The target is a CSD domain-containing protein from Alphaproteobacteria.

Target sequence: MNDRKSGKAVRKKITATVKFFDEAKGFGFVSPEDGSPDAFVHISVLQDTSYTELAEGMRIVCDLADGDRGPQVAAIHEPEDGEVAAPVGQAVEIEGVVVTFVPEHKYGFVAPDGGGKEVFLHIKMLERSEVDMEKFGIDARVRCVVRRGLKGPIADSLELI

Starting antibody Fv, numbered sequentially along each chain: VH: QVQLVQSGAEVKKPGASVKVSCKAFGYTFTDYFIHWVRQAPGQGLEWVGWILPEAGYTNYAQKFQGRVTMTRDTSISTAYMELSRLRSDDTAVYYCARGRVRPLALDIWGQGTMVTVSS VL: DIQMTQSPSSVSASVGDRVTIACRASESISNNLNWYQQRPGKAPQLLIYAASNLQSGVPSRFSGSGSGTDFTLTINSLQPEDFATYYCQQAKGMTFTFGGGTKLEIK

The two are predicted to dock like this:
């Protein structure tokens, strides 16, 4: 058991807005909506979540713990239906074809029919969208709701077509 | 060549403090975490904590909370670990290591700094 | 903290042998496990990351496997330079605990 949990207060299920996240350097900050100071985010809290990156303005639900220089994010929770407002930024619906799928590394890409940058997808998003995994794979035709992420477009939801 | 070069051996009395330095060469210091790991004579590795040089944020193992302070000077690409109120069981080699984040691992290690605490 | 248990604590083997070292985590860490080699008098070196990926420059006789709580380091056809101490380390969350180590000695 992690002894830090027993020695510090943990505030659970706090809504916060992403200030920034630098994936290459492995850190970022979120601004809690409860008015507490900006909280540090270590990249490790994103492991095994559908969040492969955090975009500026994105709203998340997280647990906060005390740290030496202020609060730190102890965990990030997966989105729940209807509980968190949509991320800031334009959401666009596109159709395309799955061109990459690497489930052992939890990601894939969709090539939009209209061209442009490939859309990143995470396996957790597929589970959340209740995709029929027997029919999903490379060359599958899909419709995605897409938002702008830090490294390019990201699928928020997906359905087979 | 990527490397971490640490300060020399220290001999201290109980109750004193020690500050060990770790200078980075051959890579962008602010792009990676720096971890500190110690090893008492004949014993295994013990994680002490990390610092993010970019922003100065730290995280310490609970055992060291309140006695350890990690800092850095980005203008000279150097990380520091200070351990206070030394005891004889703090005698160890103290290593710094570069923390890679994709995936998380300690991929470059300093040569180690022996800290001896004796009366 | 997540506790890491290694076994055996030491093993004697000959050049050419196959050796297996086990590491167990006190809770699931998925594949967030690293292996380090420490030769006598030297700093540790990263050997395997994310349970099964060889660090650049590490010979293919080393391999890692496992997920969740149980992990294995395997060394095929031991070489003289492989006689060292091996440590596992969990890399889940923001703390990074090590196993107790396994000392590999020449028979």
């Amino acid at each position: 058991m992690n002894d830090r949990k027993s020695g510090k207060a943990v505030r659970k299920k706090i809504t916060a807005t992403v200030k920034f996240f630098d994936e290459a350097k492995g850190f970022g900050f979120v601004s809690p909506e409860d008015g507490s100071p900006d909280a540090f985010v270590h990249i490790s809290v994103l492991q095994d979540t559908s969040y492969t990156e955090l975009a500026e303005g994105m709203r998340i639900v997280c647990d906060l713990a005390d740290g030496d220089r202020g609060p730190q994010v102890a965990a990030i929770h997966e989105p729940e239906d209807g509980e968190v407002a949509a991320p800031v930024g334009q959401a666009v619906e596109i159709e395309g074809v799955v061109v990459t799928f690497v489930p052992e590394h939890k990601y894939g890409f969709v090539a939009p029919d209209g061209g442009g940058k490939e859309v990143f997808l995470h396996i957790k998003m597929l589970e959340r969208s209740e995709v029929d995994m027997e029919k999903f794979g490379i060359d599958a035709r899909v419709r995605c709701v897409v938002r702008r992420g830090l490294k390019g477009p990201i699928a928020d939801s997906l359905e087979l077509i | 060549q990527v490397q971490l070069v640490q300060s020399g051996a220290e001999v201290k009395k109980p109750g004193a403090s020690v500050k060990v330095s770790c200078k980075a060469f051959g890579y962008t210091f602010t792009d990676y975490f720096i971890h500190w790991v110690r090893q008492a004579p004949g014993q295994g590795l013990e994680w002490v904590g990390w610092i993010l040089p970019e922003a100065g944020y730290t995280n310490y193992a609970q055992k060291f909370q309140g006695r350890v302070t990690m800092t850095r000077d980005t203008s000279i690409s150097t990380a520091y670990m200070e351990l206070s109120r030394l005891r004889s069981d703090d005698t160890a080699v103290y290593y710094c290591a570069r923390g890679r984040v994709r995936p998380l691992a300690l991929d470059i290690w300093g040569q180690g700094t022996m800290v001896t605490v004796s009366s | 903290d997540i506790q890491m248990t290694q076994s055996p604590s030491s093993v004697s083997a000959s050049v050419g042998d196959r050796v297996t070292i086990a590491c167990r985590a006190s809770e699931s860490i998925s594949n967030n496990l690293n292996w380090y080699q420490q030769r006598p008098g030297k700093a540790p070196q990263l050997l395997i990351y994310a349970a099964s990926n060889l660090q650049s420059g590490v010979p293919s006789r080393f391999s890692g496997s496992g997920s969740g709580t149980d992990f294995t380091l395997t060394i095929n056809s031991l070489q003289p330079e492989d006689f060292a101490t091996y440590y596992c380390q969990q890399a889940k969350g923001m703390t990074f605990t090590f196993g107790g180590g396994t000392k590999l000695e020449i028979k």

Every structure and binding effect here was computed, not measured.

The first round tried heavy-chain Leu104Val in CDR-H3, where leucine rested against the target's His42 and Ser44. Set against the starting design, it was predicted to be equivalent, so the start remained the incumbent. The shorter valine met target Gln47 instead, apparently an even trade.

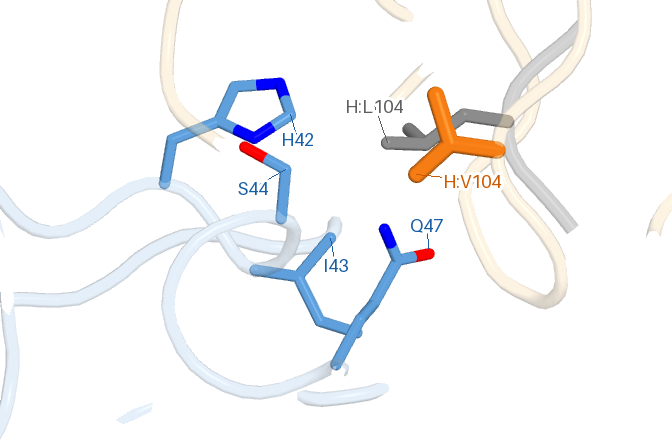
Heavy-chain Leu104Val near target His42, Ile43, Ser44 and Gln47, with the old side chain gray, the new orange and the target blue. Dashes in these pictures mark polar contacts in a single prediction; the description keeps to bonds found in a majority of the models.

Next came light-chain Ala91Gln in CDR-L3, where alanine grazed target Gln47. This variant was a stronger predicted binder and became the incumbent. Glutamine only brushed target Ser44 and Gln47, but light-chain Phe96 replaced light-chain Met94 against target His42, so the benefit may have been indirect.

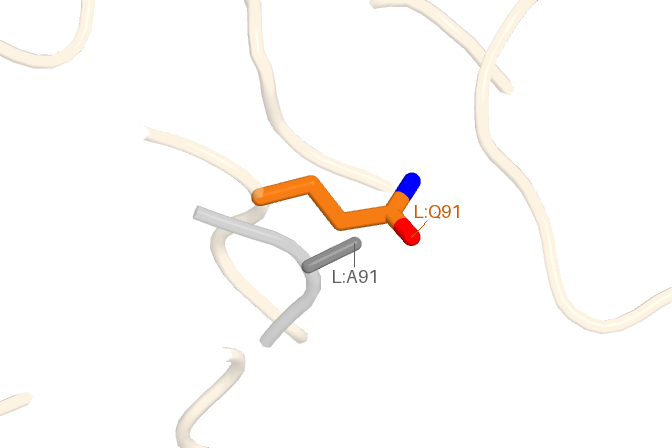
Light-chain Ala91Gln, with no target residue near enough to draw.

Heavy-chain Val101Arg changed a CDR-H3 valine nestled against target Lys25, Gly26 and Ile43. Basically, it pushed predicted binding sharply downward. No reliable bound structure emerged, though a long, charged side chain plausibly did not fit there.

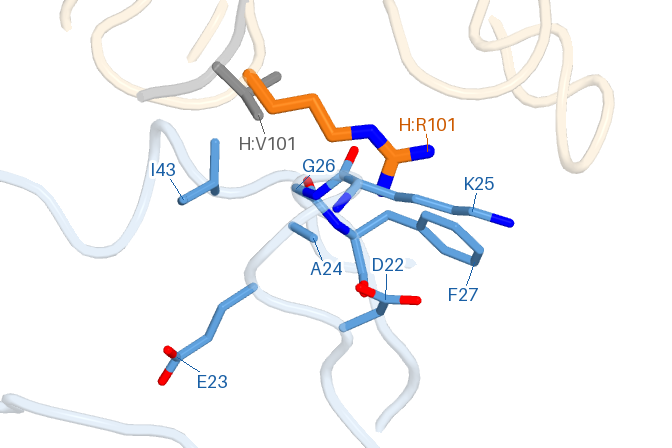
Heavy-chain Val101Arg laid onto the earlier pose, beside target Asp22 through Phe27 and Ile43.

Heavy-chain Val101Tyr put an aromatic ring at the same spot. Against the incumbent, the prediction was far worse. Its placement was also uncertain, and the two results suggested a problem of bulk more than charge.

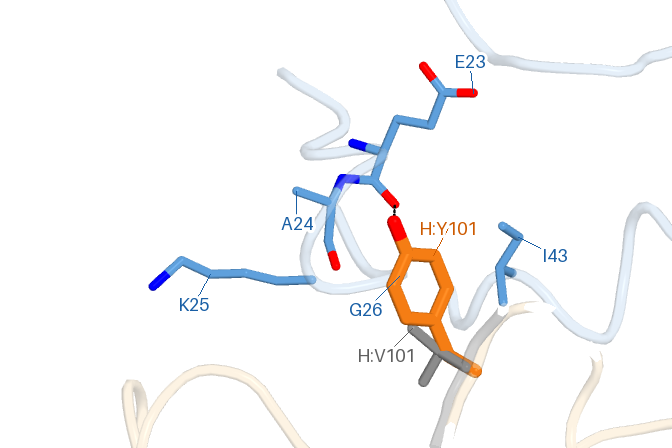
Heavy-chain Val101Tyr beside target Glu23 through Gly26 and Ile43.

Light-chain Asn32Phe replaced a CDR-L1 asparagine lying against target Gln47. As a variant of the incumbent, it was predicted to bind about equally well and was not kept. The ring reached both Gln47 and Asp48 on the target, but these polar neighbors probably offered a hydrophobic group little reward.

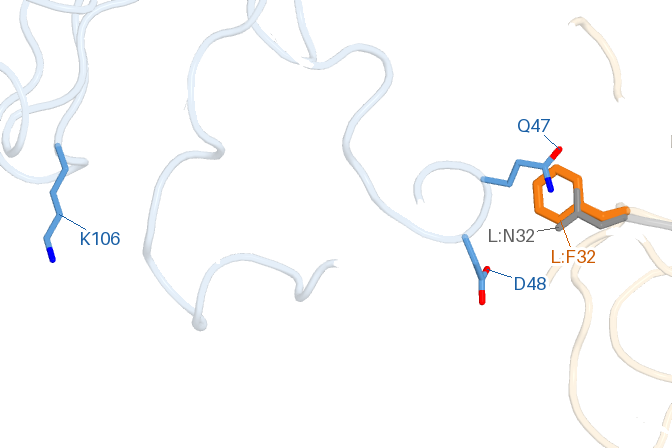
Light-chain Asn32Phe with target Gln47, Asp48 and Lys106.

The next round paired heavy-chain Leu104Tyr with light-chain Ile29Lys in CDR-L1. The leucine now leaned on target Ile43 and Ser44, while the isoleucine skimmed target Asp48. Together, the substitutions drove predicted binding steeply downward. The complex could not be modelled with confidence, and neither change could be blamed alone.

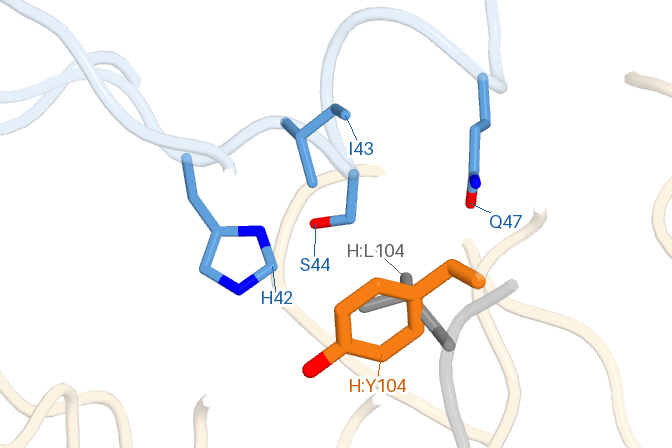
Heavy-chain Leu104Tyr with target His42, Ile43, Ser44 and Gln47.

Heavy-chain Leu52Gln altered a CDR-H2 leucine sitting on target Phe27 and Phe40. Compared with the incumbent, it was predicted to be better and was carried forward. Glutamine kept both contacts, while heavy-chain Ala55 settled against target Phe27 and Phe29 and heavy-chain Tyr57 gained a hydrogen bond to the target's Arg69 backbone. The slimmer, more polar side chain may have let the loop seat more closely.

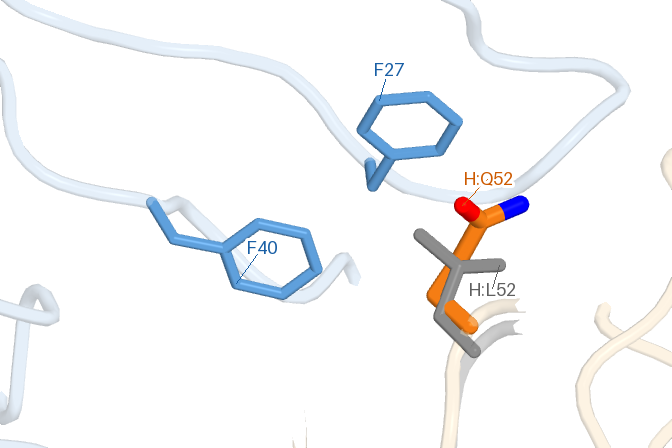
Heavy-chain Leu52Gln with target Phe27 and Phe40.

Heavy-chain Phe33Tyr added a hydroxyl to a CDR-H1 ring touching target Gly26, Phe40 and His42. The variant was about as effective a predicted binder, and phenylalanine stayed. Tyrosine preserved the packing and hydrogen-bonded to the target's Gly26 backbone, perhaps only repaying the cost of taking its hydroxyl out of water.

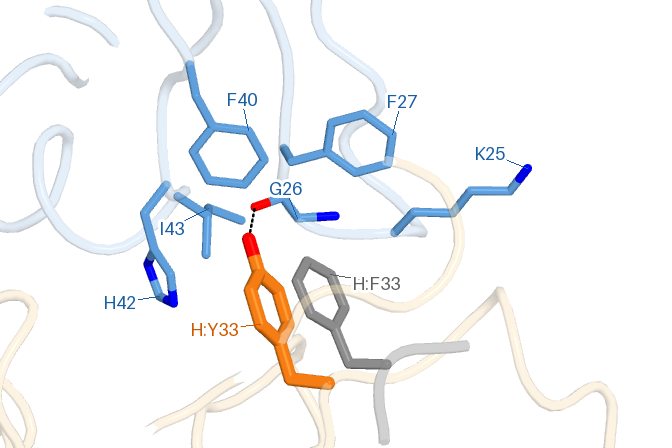
Heavy-chain Phe33Tyr among target residues including Gly26, Phe40 and His42.

Heavy-chain Tyr57Phe removed a hydroxyl in CDR-H2, where tyrosine lay against target Phe29, Phe40, Arg69 and Gly70 and bonded to the Arg69 backbone. Predicted binding went essentially nowhere, and the incumbent held. Phenylalanine lost the hydrogen bond but kept the packing and added target Gln72, suggesting that the ring did most of the work.

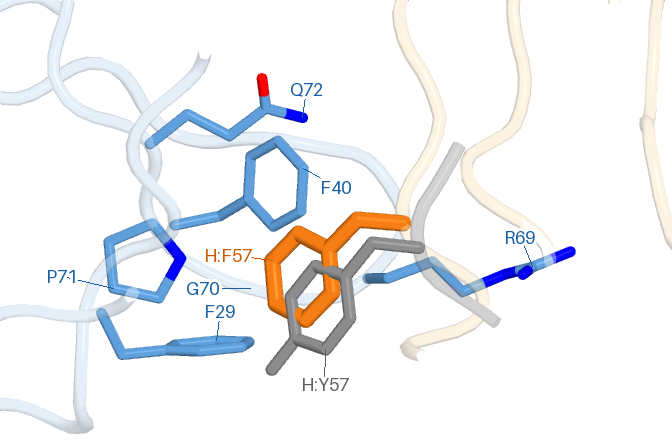
Heavy-chain Tyr57Phe with target Phe29, Phe40 and Arg69 through Gln72.

Heavy-chain Asp31Pro replaced a CDR-H1 aspartate in faint contact with target Ala24 and Lys25. Next to the incumbent, its computed binding was worse. Proline pressed against that lysine but offered no negative charge to complement it, and may also have constrained the loop.

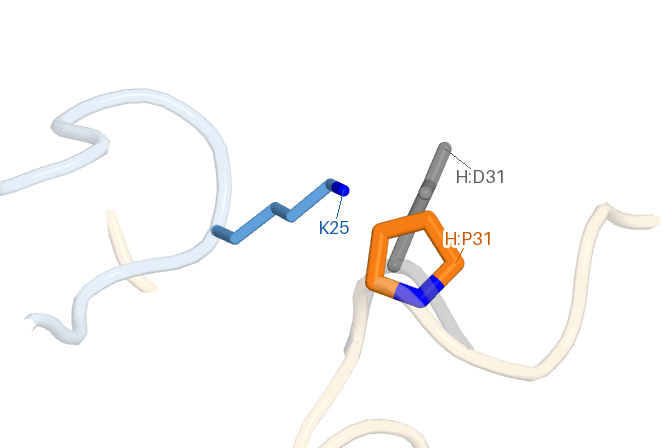
Heavy-chain Asp31Pro near target Lys25, with the old binder laid onto the new pose.

Heavy-chain Asp31Trp exchanged the same lightly engaged aspartate for a large aromatic. This variant, too, was a weaker predicted binder. Tryptophan also lay against target Lys25, so lost charge attraction was the simplest explanation for both results.

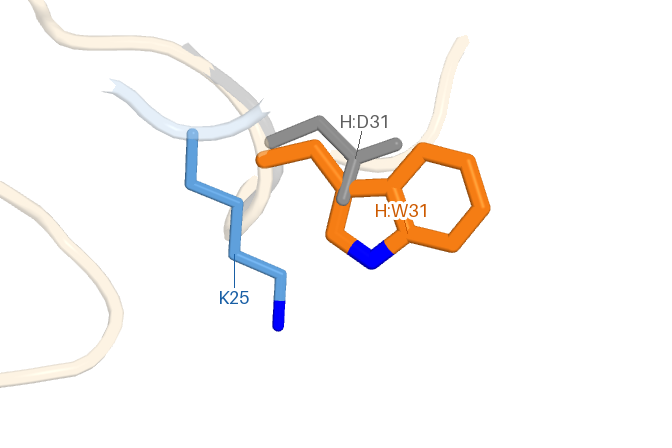
Heavy-chain Asp31Trp near target Lys25.

Heavy-chain Arg102Ile changed a CDR-H3 arginine that leaned on target Glu23 and formed a salt bridge with it. The substitution pushed predicted binding downward. Isoleucine only skimmed target Glu23 and Ala24, and probably supplied nothing to replace the charge pair.

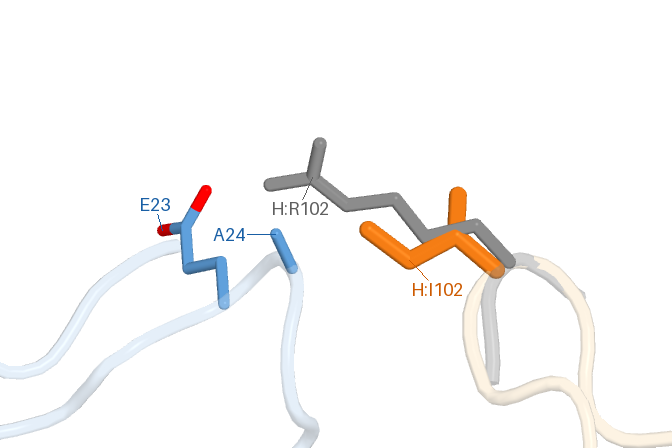
Heavy-chain Arg102Ile with target Glu23 and Ala24.

Another round combined heavy-chain Ala55Val in CDR-H2 with light-chain Asn32Arg. The alanine touched target Phe27 and Phe29, and the asparagine target Gln47. Against the incumbent, the pair was predicted to be better, and both were kept. Valine additionally reached target Phe40, arginine stayed on Gln47, and heavy-chain Tyr57 traded its bond to the target's Arg69 backbone for one to Gly70. Fuller hydrophobic packing was a plausible cause, but neither substitution was tested alone.

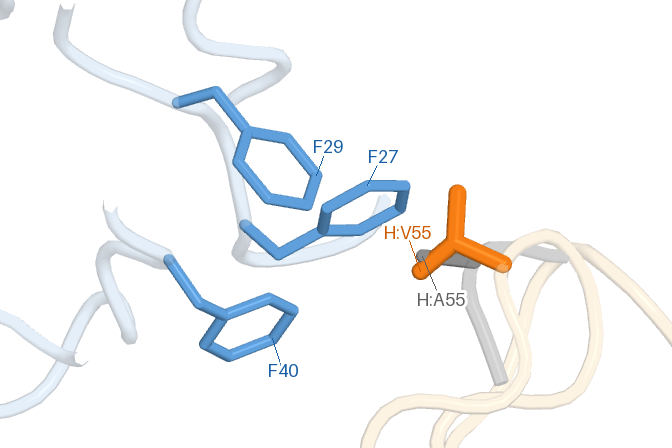
Heavy-chain Ala55Val with target Phe27, Phe29 and Phe40, the old binder laid onto the new pose.

Light-chain Ser30Gly trimmed a CDR-L1 serine that had no consistent contact with the target. As a variant of the incumbent, it was expected to bind about as well and was set aside. Glycine made no lasting contact either, and a salt bridge from light-chain Lys92 to target Asp48 disappeared at no evident cost.

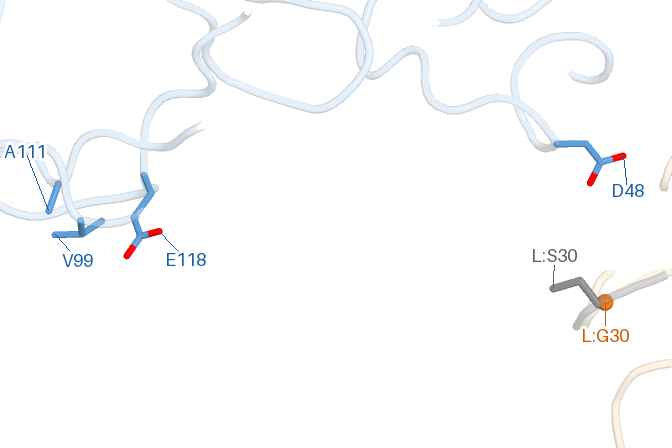
Light-chain Ser30Gly with target Asp48, Val99, Ala111 and Glu118.

Heavy-chain Val101Gly removed the side chain resting on target Lys25, Gly26 and Ile43. This sent predicted binding downward. Glycine made only glancing contacts there, so the site appeared to need filling, even if it had little room to spare.

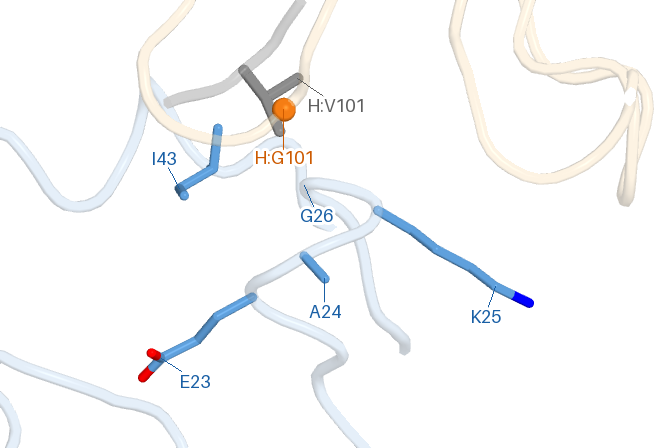
Heavy-chain Val101Gly beside target Glu23 through Gly26 and Ile43.

Heavy-chain Val55Lys and Val101Met came together, replacing one valine on the target's Phe27, Phe29 and Phe40 and another on its Lys25, Gly26 and Ile43. Relative to the incumbent, the prediction was far worse. No trustworthy pose resulted. A charge against the aromatic patch, crowding by methionine, or both could have been responsible.

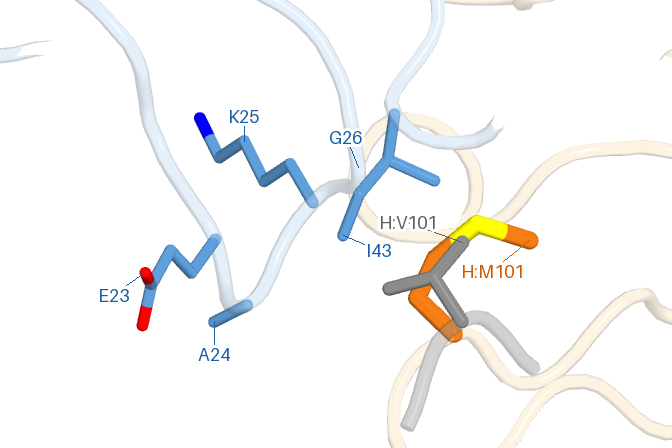
Heavy-chain Val101Met beside target Glu23 through Gly26 and Ile43.

Heavy-chain Gln52Asn shortened the side chain on target Phe27 and Phe40 by one methylene. The variant was a far weaker predicted binder than the incumbent. Asparagine still touched both rings, while heavy-chain Phe33 lost target Gly26 and hydrogen bonds along CDR-H2 shifted. Reach may have mattered, since leucine is also shorter than glutamine, but the contacts did not explain so large a drop.

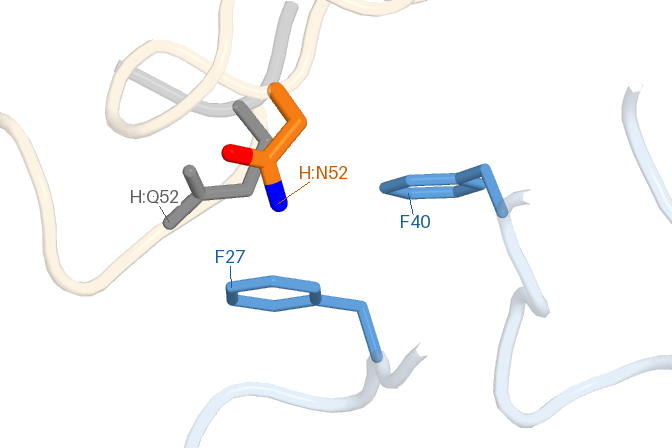
Heavy-chain Gln52Asn with target Phe27 and Phe40.

The best design overall carried heavy-chain Leu52Gln and Ala55Val with light-chain Asn32Arg and Ala91Gln. Its predicted binding ranked far above the start, and its interface was modelled with confidence.

Final sequence: VH: QVQLVQSGAEVKKPGASVKVSCKAFGYTFTDYFIHWVRQAPGQGLEWVGWIQPEVGYTNYAQKFQGRVTMTRDTSISTAYMELSRLRSDDTAVYYCARGRVRPLALDIWGQGTMVTVSS VL: DIQMTQSPSSVSASVGDRVTIACRASESISNRLNWYQQRPGKAPQLLIYAASNLQSGVPSRFSGSGSGTDFTLTINSLQPEDFATYYCQQQKGMTFTFGGGTKLEIK

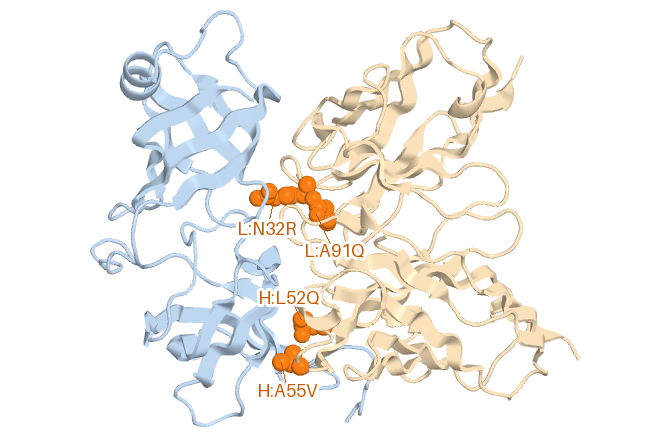
The final complex, with the target pale blue, the binder pale orange and side chains that differ from the start as orange spheres.

The predictions favored a binder that covered the target's Phe27, Phe29, Phe40 and His42, using aromatic rings at heavy-chain 33, 50 and 57 and glutamine, rather than leucine or asparagine, at heavy-chain 52. They preferred a compact hydrophobic valine at heavy-chain 101, against target Lys25, Gly26 and Ile43. Complementary charges were favored nearby: aspartate at heavy-chain 31 for target Lys25, and arginine at heavy-chain 102 near target Glu23, although the latter salt bridge was absent from the final model. Glutamine was preferred at light-chain 91, while valine at heavy-chain 55 and arginine at light-chain 32 were supported only as a pair.

The predictions argued against a bulky residue or glycine at heavy-chain 101, trading those charges for nonpolar side chains, and combining tyrosine at heavy-chain 104 with lysine at light-chain 29. An extra contact or hydrogen bond was not, by itself, a dependable sign of better predicted binding.